User: The target is a START-like domain-containing protein from Bacteroidota: MDRKKFKVEFLFRASPKIVYSFLSTPDNLTRWFCDDCNLVDGQFSFDWEGNEEIAFLLESQEDSYLRLQWEDFPDEYLEYKMSRSEVTAETILEITAFCDEDEVEEEKDFWATQMESLRRAMGG
The starting design is an 82-residue minibinder: SIYEYTKRLTKELLERRFGPEVRPSKYPNENFFVRFVRQVILEGGPLVESFRRLRAIVLRKFRGEMREVLIRVVDIVIAKLQ

This is the structural model for those sequences.
């Protein structure tokens, strides 16, 4: 039952600052990622339909990088890396996550759906 | 394997209870449950005991209709193992 680390990238017209704020603040996270969210002393609490999951903010760099470690599954993390294309001025968001090897394509499809929700939440 | 069986049963019962269109909203909870399934199997020992520990986890970590479905998954698997 090996877990695979995979990466997937998305492009946004919004600046890295705006994308970062939608990945890092509870008020913005509840618009696309979860039903309820709190952040206290580097500890996120996420809620989906009454299920609470805790993630520790292990590392962050404003407007460019976030890494969250799941409390219940410390060998797995959720990582966001943001950069700006020097040519197109689009924001490149790279997501790193874990799944079973035979589920990588399904997981990428899930993230594509979530990123459309994020895009919508950031507005036009 | 019992891990793969449990994953498929979970997907089926969640889809039956909530419909296929609720899958994106239920995916985080399903994903976390599957990680717990993996965890209790990897801890070792008799599989029946592993799934009894999983049952206790479900009662503690999940609520409402999600808990009800996941308890049914665990109980079906325990019955299969006996």
């Amino acid at each position: 039952m090996d877990r695979k680390k995979f990466k997937v990238e998305f492009l946004f017209r919004a600046s890295p600052k705006i994308v970062y704020s939608f990945l890092s603040t509870p008020d913005n996270l509840t618009r696309w990622f979860c039903d309820d969210c709190n952040l206290v002393d580097g500890q996120f609490s996420f809620d989906w339909e009454g299920n609470e999951e805790i993630a520790f903010l292990l590392e962050s760099q404003e407007d460019s990088y976030l890494r969250l470690q799941w409390e219940d599954f410390p060998d797995e993390y959720l990582e966001y890396k943001m950069s700006r294309s020097e040519v197109t001025a689009e924001t490149i968001l790279e997501i790193t996550a874990f799944c079973d090897e035979d589920e990588v394509e399904e997981e990428k499809d899930f993230w594509a759906t979530q990123m459309e929700s994020l895009r919508r939440a950031m507005g036009g | 394997s019992i891990y793969e069986y449990t994953k498929r049963l979970t997907k089926e019962l969640l889809e039956r209870r909530f419909g296929p269109e609720v899958r994106p909203s239920k995916y985080p909870n399903e994903n976390f449950f599957v990680r717990f399934v993996r965890q209790v199997i990897l801890e070792g020992g008799p599989l029946v005991e592993s799934f009894r520990r999983l049952r206790a986890i479900v009662l503690r970590k999940f609520r409402g209709e999600m808990r009800e479905v996941l308890i049914r998954v665990v109980d079906i698997v325990i019955a299969k193992l006996q």
What is the site like?

Model: It is largely acidic, with aromatic surfaces at target Trp48, Trp70, Phe73 and Phe110. The binder's second helix covers these, while its first pairs lysines with target carboxylates. All structures and outcomes here are computed, with no experimental confirmation.

User: What does F32N+R35K do?

Model: Binder Phe32 lies against target Trp48, Glu53, Trp70 and Phe73, and binder Arg35 pairs with target Glu76. The predicted effect is negative. The lysine keeps that pairing, but the asparagine reaches neither tryptophan, a possible source of the loss.

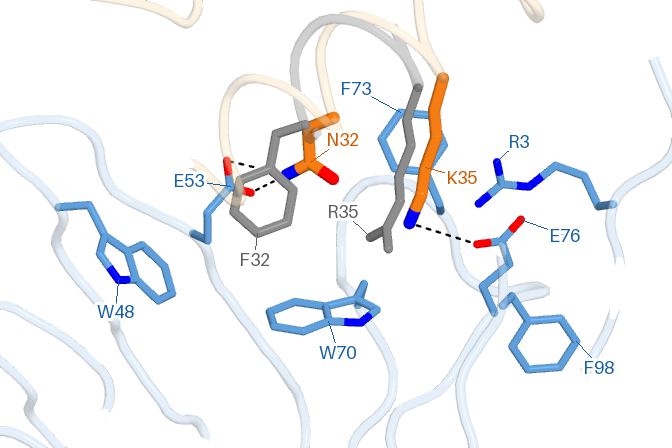
F32N+R35K near target Trp48, Trp70 and Glu76, with old side chains gray, new ones orange and target residues blue. These views use one predicted model apiece and draw its polar contacts as dashes; the text counts only contacts that most of the models share.

User: And Y27M+N29Y+R35I+L42M?

Model: The original residues touch target Glu107, Asn51, Glu76 and Met1, respectively. The calculation strongly disfavors this variant. The binder shifts, perhaps because hydrogen bonds and a salt bridge disappear together.

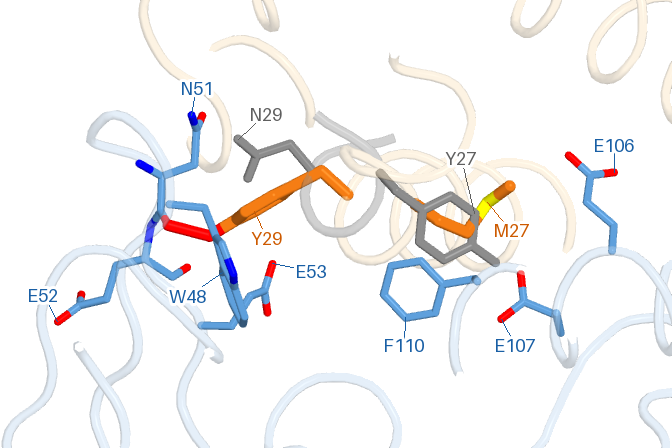
N29Y and Y27M near target Trp48, Asn51 and Phe110.

User: What about K7N+N31K?

Model: Binder Lys7 bridges target Asp100 and Glu103, while binder Asn31 grazes target Glu107. The pair is predicted to be very damaging. No reliable placement emerges, so lost charge pairing is only a guess at the cause.

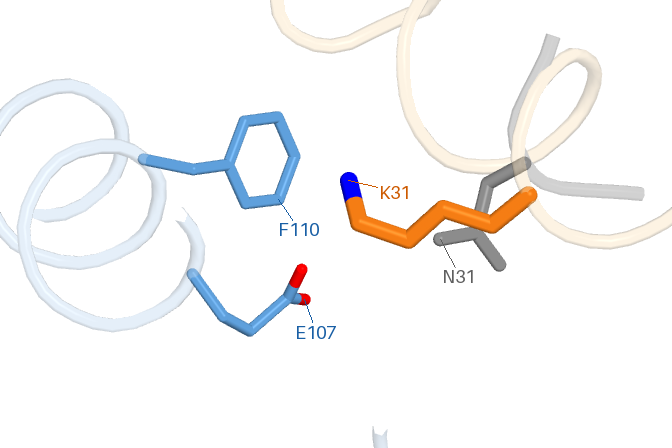
N31K near target Glu107 and Phe110.

User: How does Y27H+K61R fare?

Model: Binder Tyr27 contacts target Glu107 and Phe110, and binder Lys61 pairs with target Asp72. The predicted effect is neutral. The histidine bonds to target Glu49 instead, and the arginine adds a bridge to target Glu53, possibly offsetting lost packing.

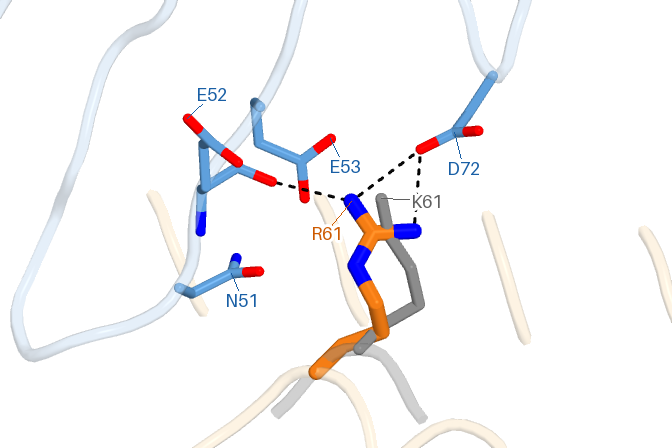
K61R near target Glu52, Glu53 and Asp72.

User: F36I+R38I?

Model: Binder Phe36 rests on target Asp72 and Phe73, and binder Arg38 bonds to target Met1's backbone. This variant badly underperforms in silico. Its position is uncertain, though isoleucine offers neither a ring nor a side-chain hydrogen bond, which may matter.

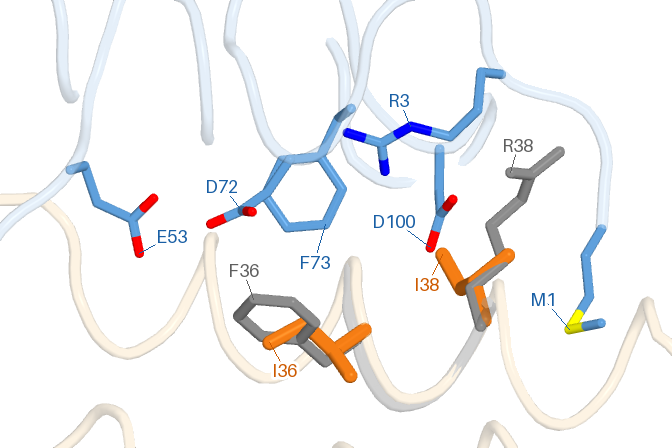
F36I+R38I laid onto the earlier pose, near target Met1 and Phe73.

User: What happens with S25R+K26I+F36Y+R63K?

Model: Binder Ser25 grazes target Glu49, which pairs with binder Lys26. Binder Phe36 rests on target Phe73, and binder Arg63 skims target Gly50. The calculation favors this variant, which becomes the working design. The new arginine takes over the salt bridge, the isoleucine makes no lasting contact, and the lysine settles against target Gly50. The tyrosine hydrogen-bonds to target Glu53 and Asp72, plausibly suiting this acidic rim, but no change is isolated.

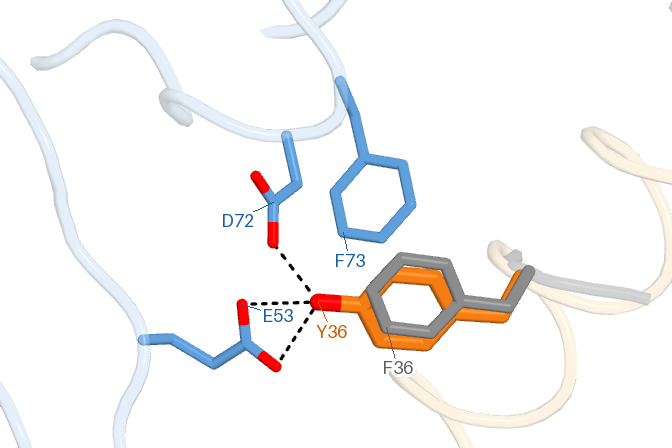
F36Y near target Glu53, Asp72 and Phe73.

User: And Y3N+R23H?

Model: Binder Tyr3 touches target Met1 and Asp100, and binder Arg23 pairs with target Glu106. The predicted effect is strongly negative. Without a trustworthy model of the complex, contacts cannot explain why.

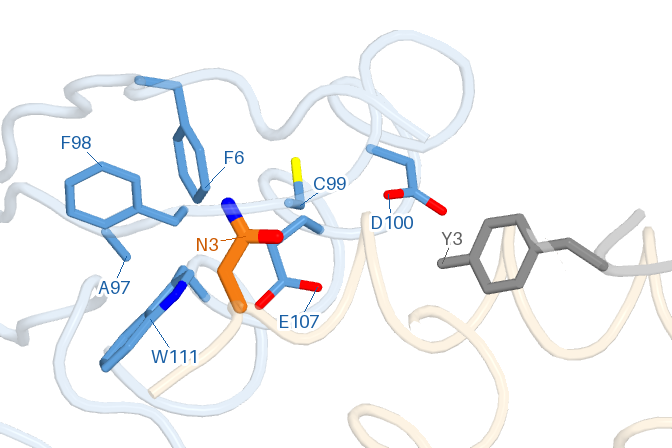
Y3N laid onto the earlier pose, near target Phe98 and Asp100.

User: What about R35E+Y36T?

Model: Binder Arg35 sits near target Arg3 and Glu76, and binder Tyr36 bonds to target Glu53 and Asp72. The pair is heavily disfavored by the calculation. The glutamate pairs with target Arg3 but faces Glu76's like charge, while the threonine loses the ring's packing and hydrogen bonds. Either could hurt.

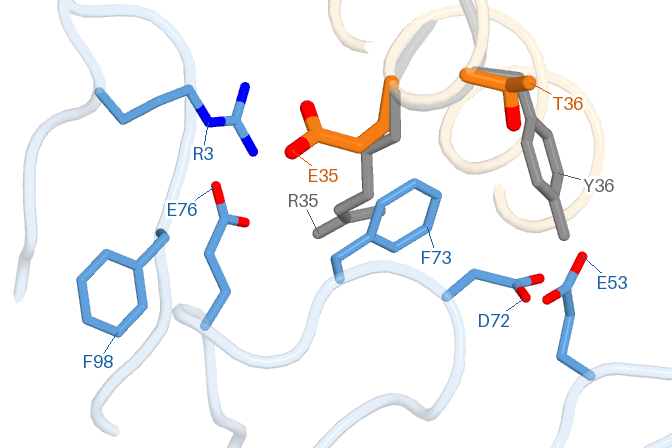
R35E+Y36T near target Arg3, Phe73 and Glu76.

User: K7H+N29Y?

Model: Binder Lys7 now bridges target Asp100, Asp102 and Glu103, and binder Asn29 bonds to target Asn51 and Trp48's backbone. The changes are predicted to be highly damaging. Hydrogen bonds replace the salt bridges, and the bond to target Asn51 goes, suggesting that charge, polar fit or both matter.

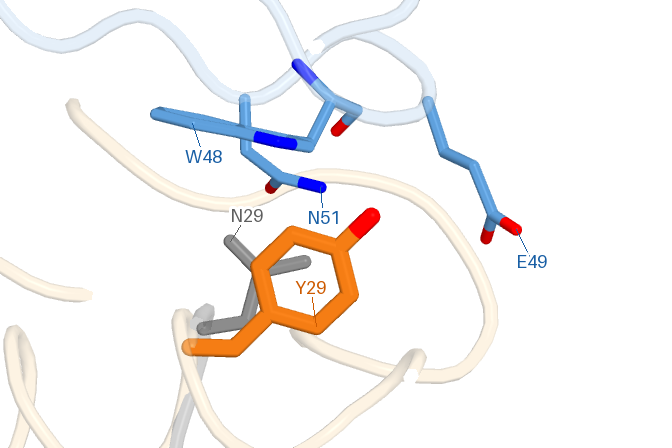
N29Y near target Trp48, Glu49 and Asn51.

User: How does Y27H+Y36F compare?

Model: Binder Tyr27 bonds to target Glu107, and binder Tyr36 to target Glu53 and Asp72. The pair is predicted to be tolerated, without gain. The histidine keeps its hydrogen bond and the phenylalanine still covers target Asp72 and Phe73, so the hydroxyls seem dispensable.

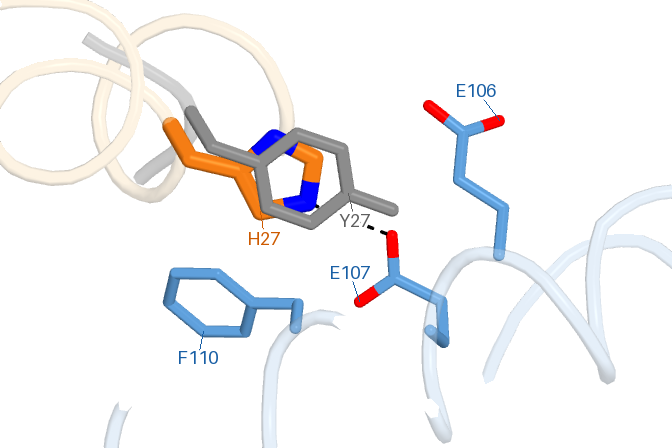
Y27H near target Glu106, Glu107 and Phe110.

User: And Y3W+R23M+F32A+F62M?

Model: The old residues meet target Asp100, Glu106, Trp70 and Asn51, respectively, among others. The variant underperforms severely in silico and cannot be placed reliably. Alanine may leave the aromatic patch uncovered, but the cause is unresolved.

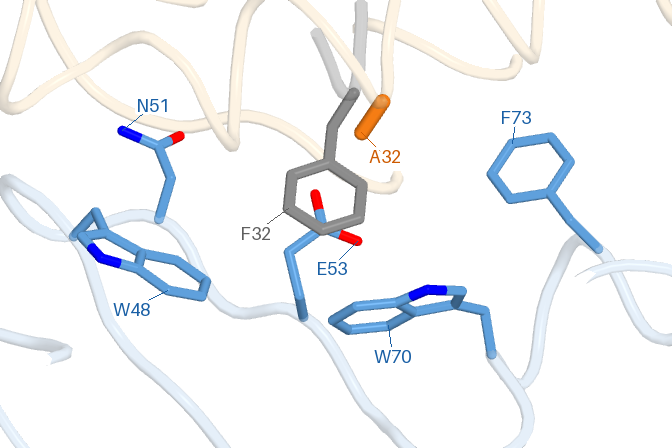
F32A near target Trp48, Trp70 and Phe73.

User: What does F32R+Y36F do?

Model: Binder Phe32 covers the target's aromatic patch, and binder Tyr36 bonds to its acidic rim. The calculation shows little difference, so the working design stays. The phenylalanine retains packing on target Phe73. The arginine leaves the tryptophans but pairs with target Asp72 and bonds to Glu52's backbone, which probably compensates.

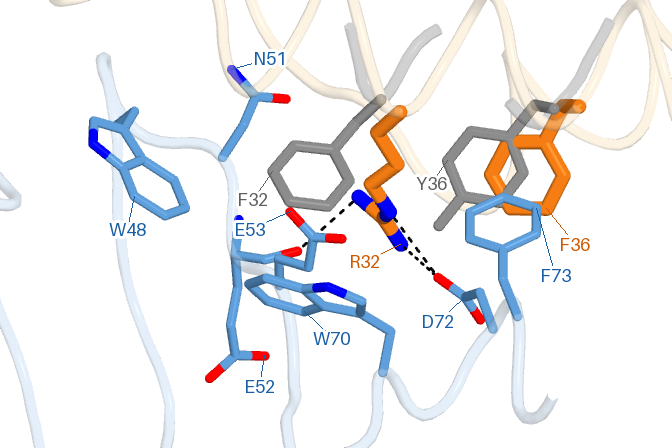
F32R+Y36F near target Glu52, Asp72 and Phe73.

User: P28R+F32R+L42E+K61R?

Model: Binder Pro28 touches target Trp48 and Phe110, while the others meet the target's aromatic patch, Met1 and Glu53, respectively. The predicted effect is sharply negative. Binder Arg28 trades target Phe110 for Phe33, binder Glu42 loses contact, and target Asp72 pairs with binder Arg61 rather than binder Arg32. The missing ring may therefore go uncompensated.

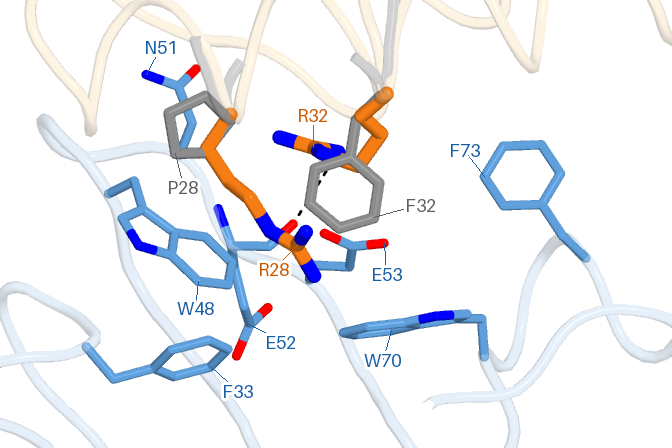
P28R and F32R near target Phe33, Trp48 and Glu53.

User: What about Y36L+Q39W?

Model: Binder Tyr36 bonds to target Glu53 and Asp72, and binder Gln39 to the latter's backbone. The calculation strongly disfavors the pair. The leucine touches only target Phe73 and the tryptophan finds no stable partner, so a poorer fit along the rim is the likely cost.

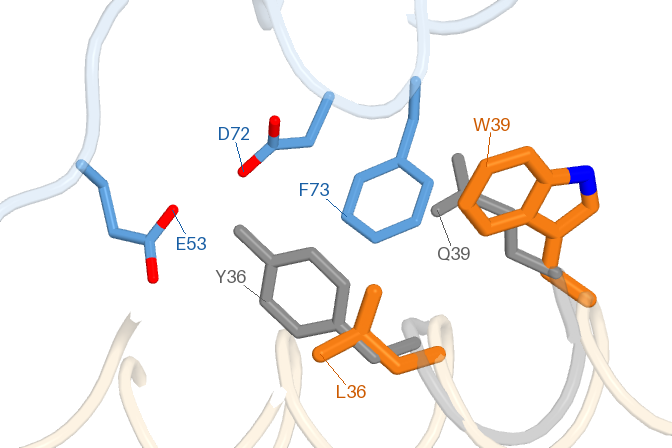
Y36L+Q39W near target Glu53, Asp72 and Phe73.

User: And R25S+P28M?

Model: Binder Arg25 pairs with target Glu49, and binder Pro28 touches target Trp48 and Phe110. This variant outperforms the working design in silico and replaces it. The serine touches target Trp48 and bonds to Glu49, which binder Arg23 now bridges instead of target Glu106. Methionine keeps proline's partners, and its flexible chain may fit them better.

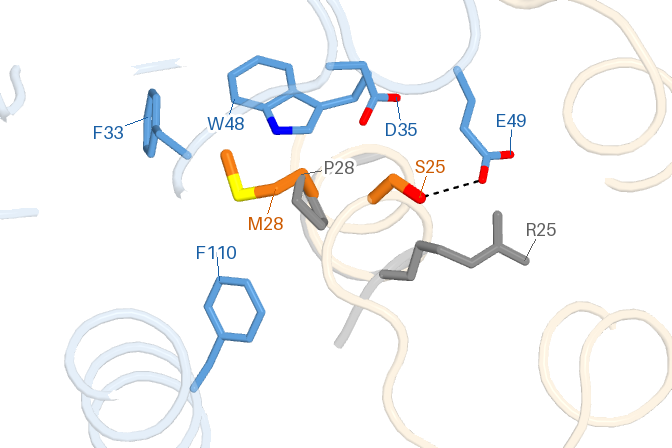
R25S+P28M near target Trp48, Glu49 and Phe110.

User: Y27H+E30Y?

Model: Binder Tyr27 touches target Glu106, Glu107 and Phe110, while binder Glu30 has no regular partner. The pair is predicted to be advantageous and is carried forward. The histidine retains target Glu107 and Phe110, and the new tyrosine lies against and bonds to target Glu103. Since earlier Y27H variants are neutral, that added contact and the removal of a negative charge are plausible reasons, though neither is isolated.

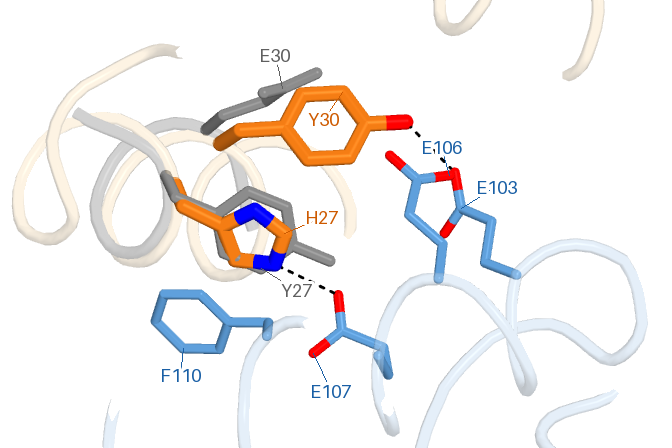
Y27H+E30Y near target Glu103, Glu107 and Phe110.

User: How does K11R+F32E fare?

Model: Binder Lys11 bridges target Glu103 and Glu106, and binder Phe32 covers the target's aromatic patch. The variant is predicted to be very damaging. The arginine keeps both bridges, whereas the glutamate loses the aromatic contacts and approaches target Glu53's like charge, making it the likelier cause.

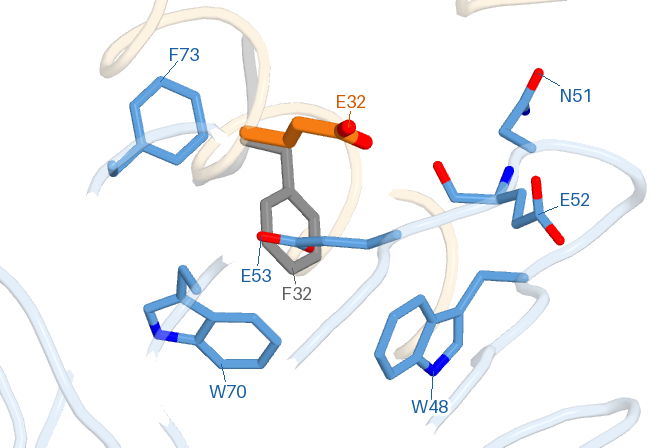
F32E near target Trp48, Glu53 and Trp70.

User: Which design is best overall, and what does this target want?

Model: The design carrying K26I+Y27H+P28M+E30Y+F36Y+R63K far outperforms the start in silico: SIYEYTKRLTKELLERRFGPEVRPSIHMNYNFFVRYVRQVILEGGPLVESFRRLRAIVLRKFKGEMREVLIRVVDIVIAKLQ

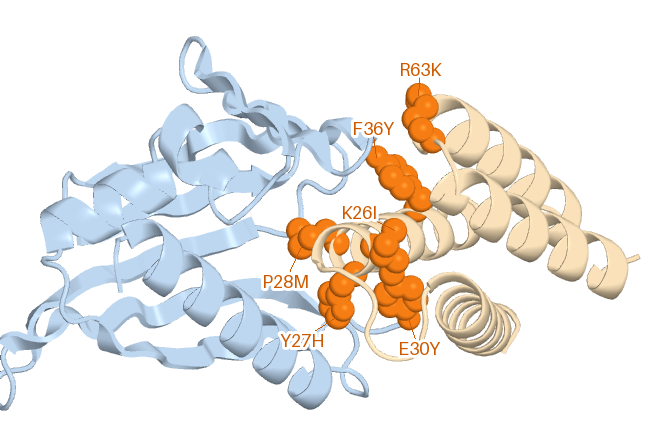
The final complex, target pale blue and binder pale orange, with side chains differing from the start as orange spheres.

The predictions favor hydrophobic packing from the binder's second helix: Phe32 against target Trp48, Trp70 and Phe73, and binder Met28 against target Phe33, Trp48 and Phe110. Binder position 36 suits an aromatic ring, either tyrosine or phenylalanine.

Around that core, they favor positive charges and hydrogen-bond donors facing the target's acids: binder Lys7, Lys11, Arg23, Ser25, His27, Tyr30 and Arg35. The best design also keeps binder Asn29 at target Asn51, and binder Tyr3 and Arg38 at target Met1.

They argue against acids at binder positions 32 and 35, nonaromatic residues at 36, loss of charge at 7, and removing the ring at 32 without compensating contacts. Every variant combines changes, so these preferences for single positions remain inferences.